The target is a bacterial DNA-binding transcriptional regulator of the PadR family.

Target sequence: MENKILRKLFLGFIHIHILYHADKEGIYGSWMLEELKGHGYDISAGTLYPILHQMEKDGLLYKKEIKVEGHIRKYYGATGQGVEVMKEARVKAYELFKEIK

Starting nanobody, numbered sequentially along the chain: QVQLVESGGGLVQAGGSLRLSCAASGSITRIFFAGWYRQAPGKQRELVATIHDDGRTNYADSVKGRFTISRDNAKNTVYLQMNSLKPEDTAVYYCRHAVEISSEGYEYWGQGTQVTVSS

Computed backbone of the complex, before any changes:
Amino acid sequence: MENKILRKLFLGFIHIHILYHADKEGIYGSWMLEELKGHGYDISAGTLYPILHQMEKDGLLYKKEIKVEGHIRKYYGATGQGVEVMKEARVKAYELFKEIK
Amino acid sequence: QVQLVESGGGLVQAGGSLRLSCAASGSITRIFFAGWYRQAPGKQRELVATIHDDGRTNYADSVKGRFTISRDNAKNTVYLQMNSLKPEDTAVYYCRHAVEISSEGYEYWGQGTQVTVSS
Repeated sequence: MENKILRKLFLGFIHIHILYHADKEGIYGSWMLEELKGHGYDISAGTLYPILHQMEKDGLLYKKEIKVEGHIRKYYGATGQGVEVMKEARVKAYELFKEIK
Repeated sequence: QVQLVESGGGLVQAGGSLRLSCAASGSITRIFFAGWYRQAPGKQRELVATIHDDGRTNYADSVKGRFTISRDNAKNTVYLQMNSLKPEDTAVYYCRHAVEISSEGYEYWGQGTQVTVSS
């Protein structure tokens, strides 16, 4: 069973994963779900998609709607502000890892 | 309908260089994201390099310092300069463009171009 502190921490980590992949190659929600599950996170679409929306609203991601064979997919890329947040988070994560290893 | 045409692949000796090109056919407003991917026999397709609308680039660790992605917006073309090639760079290389056409977004993949690096 997931501890409440760990859940908050893991949701924080998920935001950084999103920024990393959105900067690296751009993301789609369904792809991001599978990527996060591959890292061992237990996250649903009902949790992930609101996070993506809020990150766009906060200026960390930009969204584009892509037409593929008559269907619309939501593409997210990282903004410059999102990349700055990711870089700051990386510094803190590295310091934490060094301290508790 | 937009098509991506890759060119510049081929056979090269280790240590050599190749320049891949990926040109978009048809009218597009702009490329807002592009990338190169590769797939070696028996392996999963992997990211090689990407370039964003604002010019930010990303590289796989295995190619960093050797490969350079660039773009020519006037020609709607994206390039991959590959220097110091190694046998492990042997793969089919695919380009990916995410574009705007009249304010609507579209994504396209190229058909692939073979790069073979002999030792």

All structures and binding outcomes described here are computed predictions, and none has been measured in an assay.

The first candidate carries E104R in CDR3, and the model reports essentially unaltered binding. The binder's E104 packs against the target's K67 and forms a salt bridge with it, whereas arginine makes no lasting contact. The ion pair therefore appears dispensable, as solvent-exposed ones often are. The starting design remains the baseline.

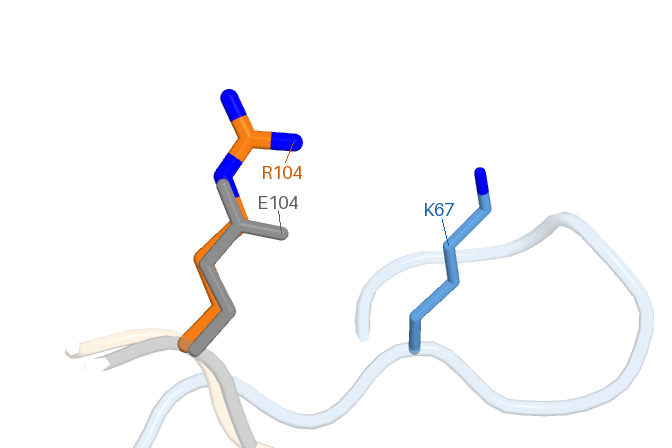
E104R beside the target's K67, with the old side chain in gray, the new one in orange and target residues in blue. Throughout, dashed lines are the polar contacts of just the one model drawn; the description keeps to bonds found in a majority of the models.

Relative to the baseline, Y106L in CDR3 seems to strongly disfavor complex formation. The binder's Y106 lies against the target's K67, and with leucine the model cannot place the nanobody reliably. A flat aromatic ring may support the long lysine side chain better than a branched aliphatic group does. The tyrosine is retained.

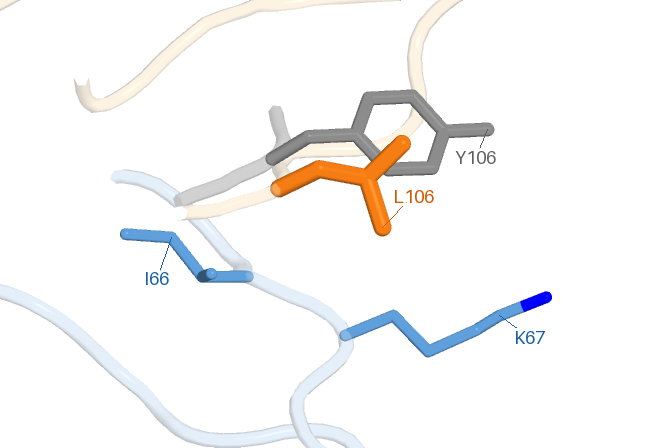
Y106L with the target's I66 and K67.

With H52W in place in CDR2, predicted binding stays about level. Tryptophan preserves the histidine's hydrogen bond to the backbone of the target's D23, but packs against E25, G26 and Y62 instead of D23. Meanwhile, the binder's F33 loses contact with the target's Y75. The larger ring seems to redistribute packing without net benefit, and the baseline is unchanged.

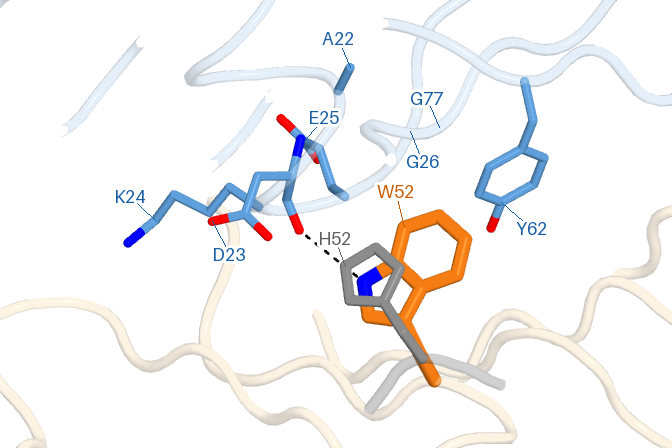
H52W with nearby target residues, including D23, E25, G26 and Y62.

For R96Q, E100W and E107W together, all in CDR3, the model reports severely impaired binding. In the baseline, the binder's R96 hydrogen-bonds to the backbone of the target's E25, its E100 forms a salt bridge with K64, and its E107 hydrogen-bonds to Y28. The candidate has no dependable pose, so lost polar contacts cannot be distinguished from added bulk as the cause. It is discarded.

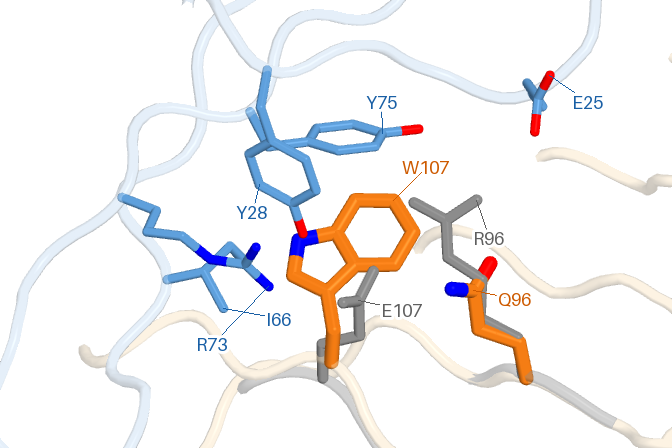
E107W and R96Q laid onto the earlier design's pose, with target residues including E25 and Y28.

The CDR1 replacement F33I appears to disfavor complex formation. The binder's F33 packs against the target's E25 and Y75, while the isoleucine candidate settles into no clear arrangement. Isoleucine is shorter and branches next to the backbone, which may fit this space poorly. The baseline keeps F33.

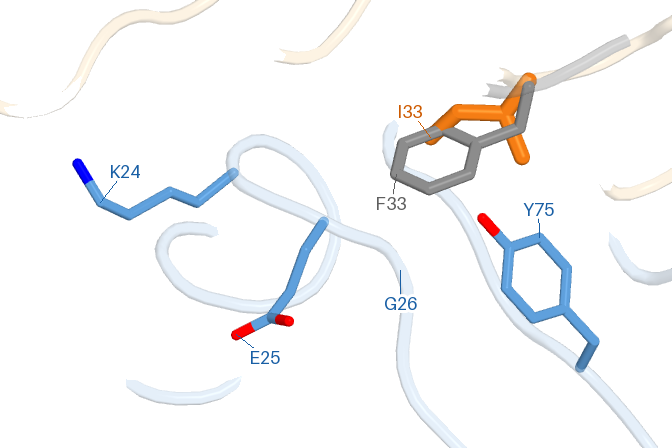
F33I with the target's K24, E25, G26 and Y75.

With A98L in CDR3, predicted binding rises. The binder's alanine has no persistent contact with the target, but leucine reaches the target's Y75, which in turn loses contact with the binder's F33. Leucine plausibly provides the better nonpolar cover for this aromatic ring. The candidate becomes the baseline.

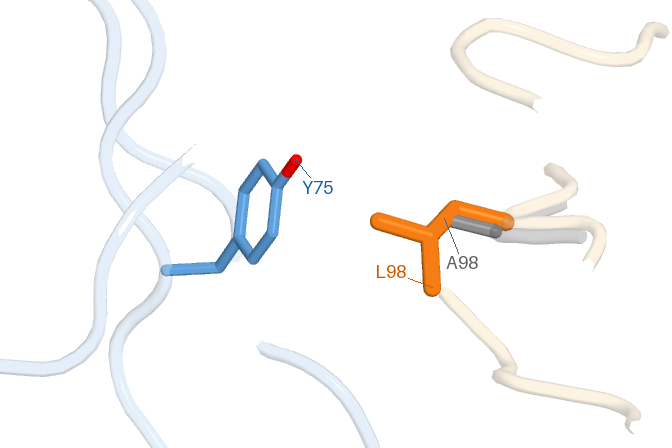
A98L with the target's Y75.

The prediction for F32L in CDR1 is impaired binding. The binder's F32 packs against the target's K64 and I66, whereas leucine retains only K64. A close approach of like charges between the binder's R30 and the target's K64 also disappears, but any relief seems too small to offset the lost packing. F32 is kept.

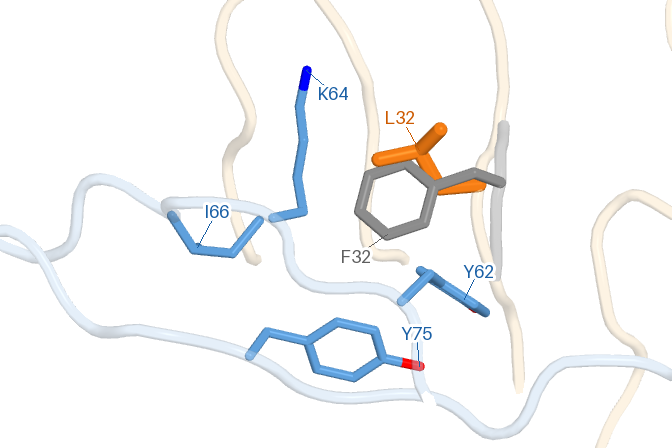
F32L with the target's Y62, K64, I66 and Y75.

Combining F33Y, N58D and E107R seems to strongly disfavor complex formation. In the baseline, the binder's F33 rests on the target's E25. N58, in CDR2, hydrogen-bonds to the backbone of the target's D23 and packs against D23 and K24, while the binder's E107 only grazes Y28 and the stretch from I66 to V68. Aspartate at 58 would bring negative charge close to D23, but the pose is uncertain and no single replacement can be blamed. None is adopted.

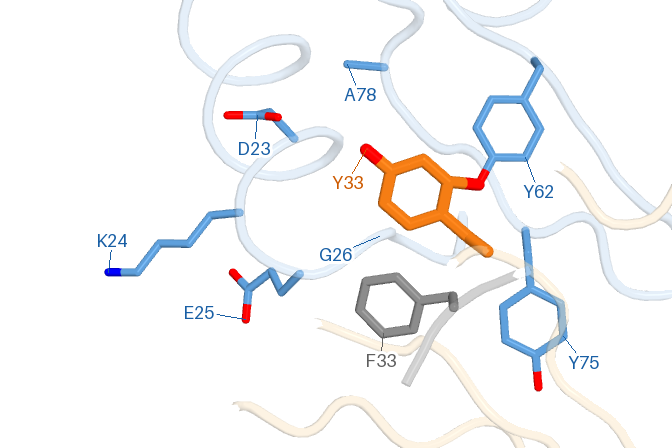
F33Y with surrounding target residues, including E25, Y62 and Y75.

With F33I, N58K and L98K in place, predicted binding falls steeply. These replacements alter the binder's contacts with the target's E25, D23 and K24, and Y75, and no reliable pose emerges. F33I is already unfavorable alone, and lysine at 98 puts a charge where leucine covers an aromatic ring. Their separate effects here are unresolved, and the baseline stands.

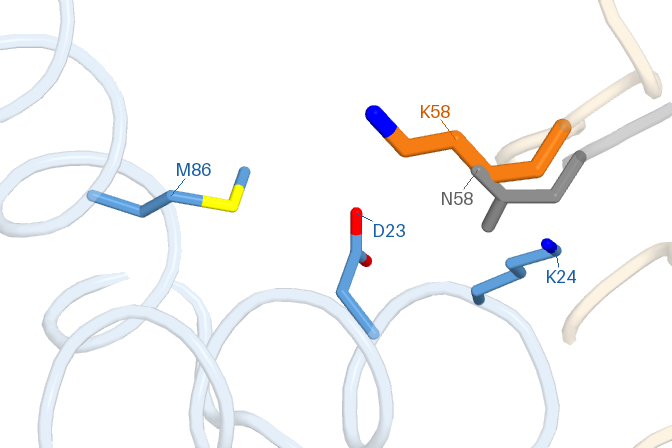
N58K with the target's D23, K24 and M86.

Model output for N58S, Y106R and E107H shows greatly impaired binding. Serine may be too short to reproduce the binder's N58 contacts with the target's D23 and K24, and arginine at 106 exchanges the ring lying on the target's K67 for a like charge. The binder's E107 has only glancing contacts to lose. Losing Y106 could be sufficient, given the Y106L result, but without a trustworthy pose this remains an inference. The candidate is set aside.

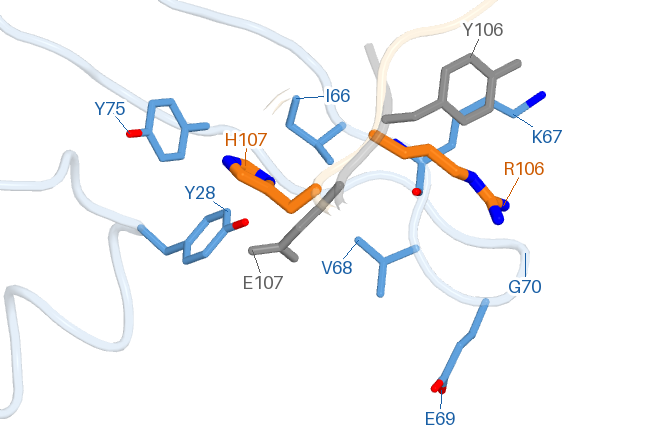
E107H and Y106R laid onto the earlier design's pose, with target residues including Y28, I66 and K67.

Relative to the baseline, L98V appears to disfavor complex formation. Leucine packs against the target's Y75, whereas valine merely brushes Y75 and I66, and the binder's F32 also loses its packing on I66. Together with the alanine comparison, this suggests that position 98 needs reach as well as hydrophobicity. L98 stays.

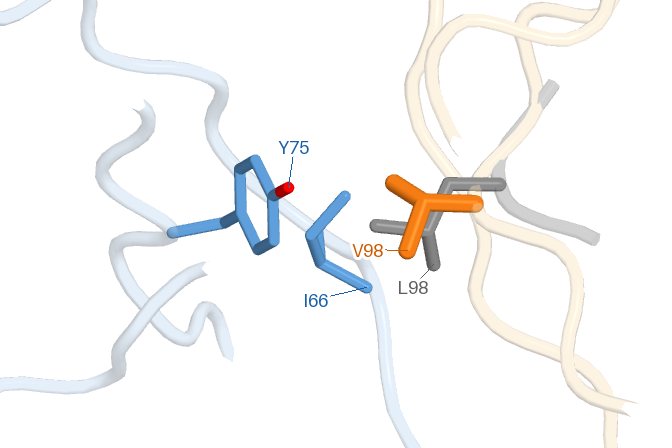
L98V with the target's I66 and Y75.

With R30S, N58K and E100Q in place, predicted binding falls. Serine in CDR1 removes the binder's positive charge near the target's K64, but glutamine at 100 gives up the salt bridge to that same lysine and hardly contacts it. Lysine at 58 gains a salt bridge with the target's D23 at the expense of the asparagine's backbone hydrogen bond and packing. The losses apparently outweigh the electrostatic gains, although no replacement is isolated. The baseline is retained.

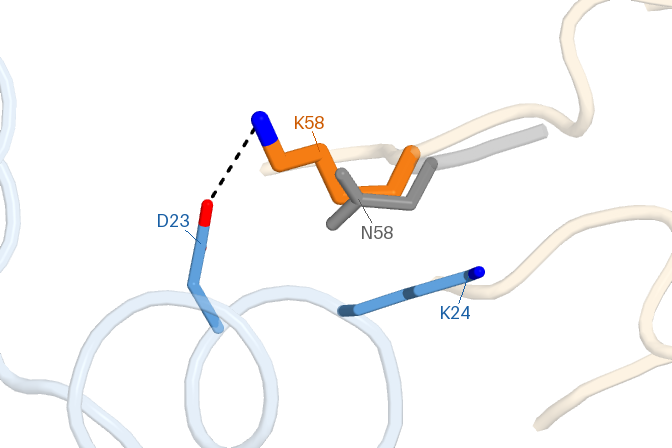
N58K with the target's D23 and K24.

For G105A in CDR3, the model reports improved binding. The binder's residue 105 keeps its backbone-to-backbone hydrogen bond with the target's K67, and the added methyl group packs against I66, which the binder's F32 now leaves. The binder's H52 also gains a hydrogen bond to the target's D23. Alanine may help both by covering nonpolar surface and by restricting a flexible backbone. This candidate, carrying A98L and G105A, becomes the baseline.

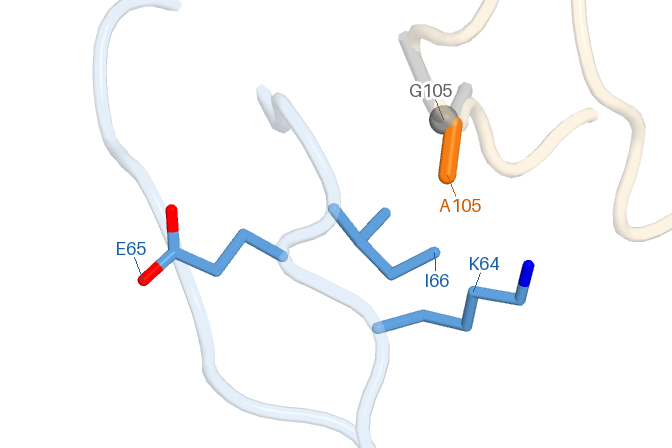
G105A with the target's K64, E65 and I66.

The CDR2 replacement R56L seems to strongly disfavor complex formation. The binder's arginine forms a salt bridge with the target's D23, hydrogen-bonds to the backbone of A78 and packs against V83. Leucine preserves only the V83 contact, and the binder's framework Y37 also loses its hydrogen bond to the target's E25. The guanidinium group thus appears to anchor this part of the interface, and R56 is kept.

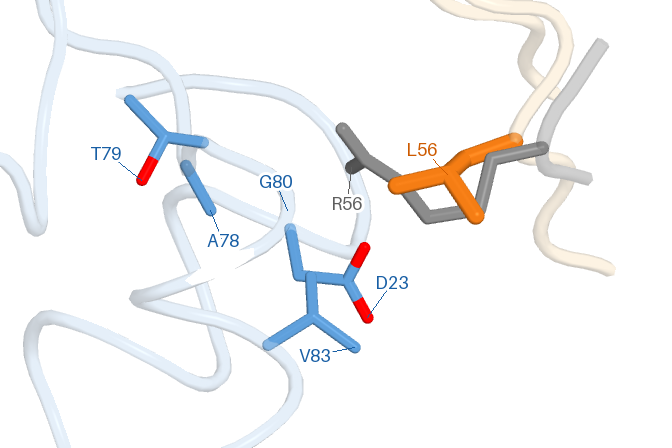
R56L with the target's D23, A78, T79, G80 and V83.

With T29D, F33M and E104Y in place, predicted binding rises. The binder's position 29, in CDR1, makes no steady target contact before or after. Methionine at 33 packs against the target's E25 as phenylalanine does, and its unbranched chain may adapt more readily than isoleucine. Tyrosine at 104 keeps the packing against the target's K67 without the salt bridge, consistent with that ion pair being dispensable. The contacts do not explain the gain or assign it to one replacement, and all three enter the baseline.

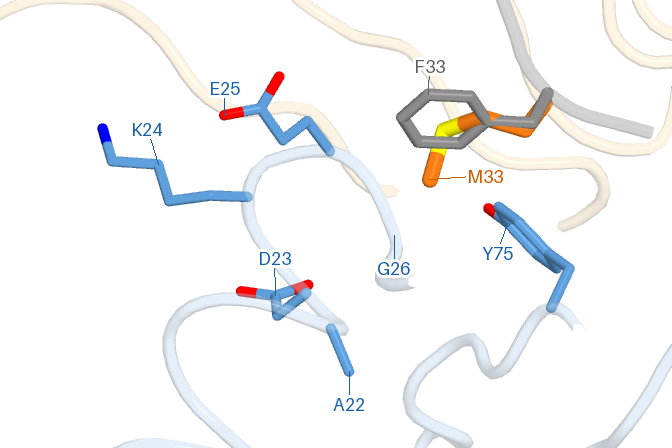
F33M with nearby target residues, including K24, E25 and Y75.

Model output for Y59Q in CDR2 shows roughly unaltered binding. The binder's tyrosine only skims the target's K24, and glutamine has no lasting contact. This peripheral position seems to contribute little, and the baseline keeps Y59.

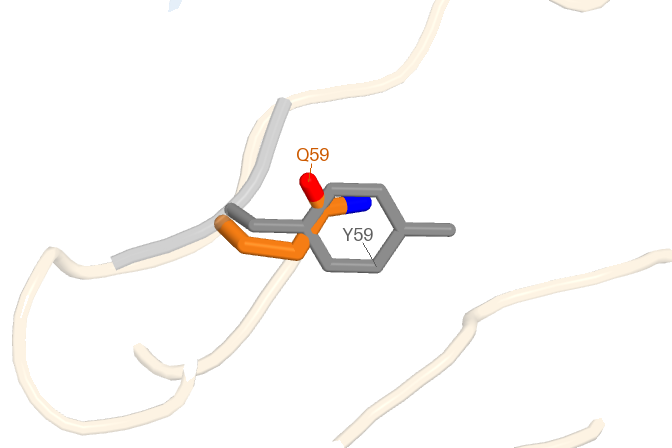
Y59Q, with no target residue close enough to be drawn.

Relative to the baseline, R96W, E100Q and Y104W together appear to strongly disfavor complex formation. They replace the binder residues that hydrogen-bond to the backbone of the target's E25, pair with K64 and pack against K67, and the model finds no convincing pose. Every candidate that alters R96 or E100 fares worse, although neither position is changed alone. The baseline is unchanged.

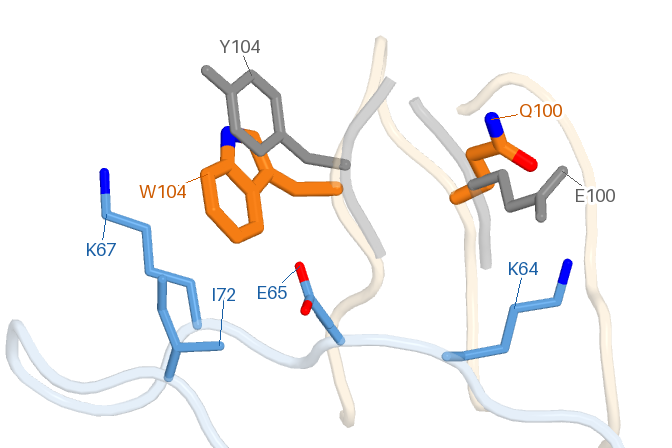
Y104W and E100Q with the target's K64, E65, K67 and I72.

The best design overall carries T29D, F33M, A98L, E104Y and G105A. It has a confidently modelled interface, and its predicted binding is far better than that of the starting nanobody.

Final sequence: QVQLVESGGGLVQAGGSLRLSCAASGSIDRIFMAGWYRQAPGKQRELVATIHDDGRTNYADSVKGRFTISRDNAKNTVYLQMNSLKPEDTAVYYCRHLVEISSYAYEYWGQGTQVTVSS

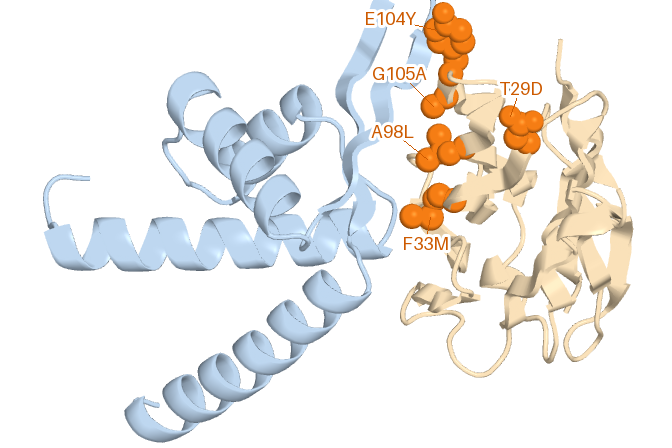
The whole final complex, with the target in pale blue, the binder in pale orange and side chains that differ from the start as orange spheres.

Around the target's D23, K24 and E25, the predictions favor a binder rich in hydrogen-bonding groups. Arginine at binder position 56, bridging D23 and the A78 backbone, has the clearest support. Y37, T50, H52, N58 and R96 complete the polar network, with L47 packing against K24. Position 52 tolerates tryptophan, while the case for keeping N58 and R96 rests only on combined replacements. Against the target's E25, binder position 33 accommodates methionine or phenylalanine.

Along the target's strand residues Y62, K64, I66, K67 and Y75, the predictions favor well-fitted packing. The binder is best served by phenylalanine at 32, leucine at 98 to reach Y75, alanine at 105 to cover I66 while its backbone bonds to K67, and tyrosine at 106 against K67. Position 104 accepts tyrosine and need not be acidic. The binder's E100 and E107, which meet the target's K64 and Y28, are reasonable to keep, though neither is tested alone. The predictions argue against substituting leucine for the aromatic rings at 32 and 106, placing isoleucine at 33, shortening the side chain at 98, and trading the polar reach of R56 for hydrophobic contact alone.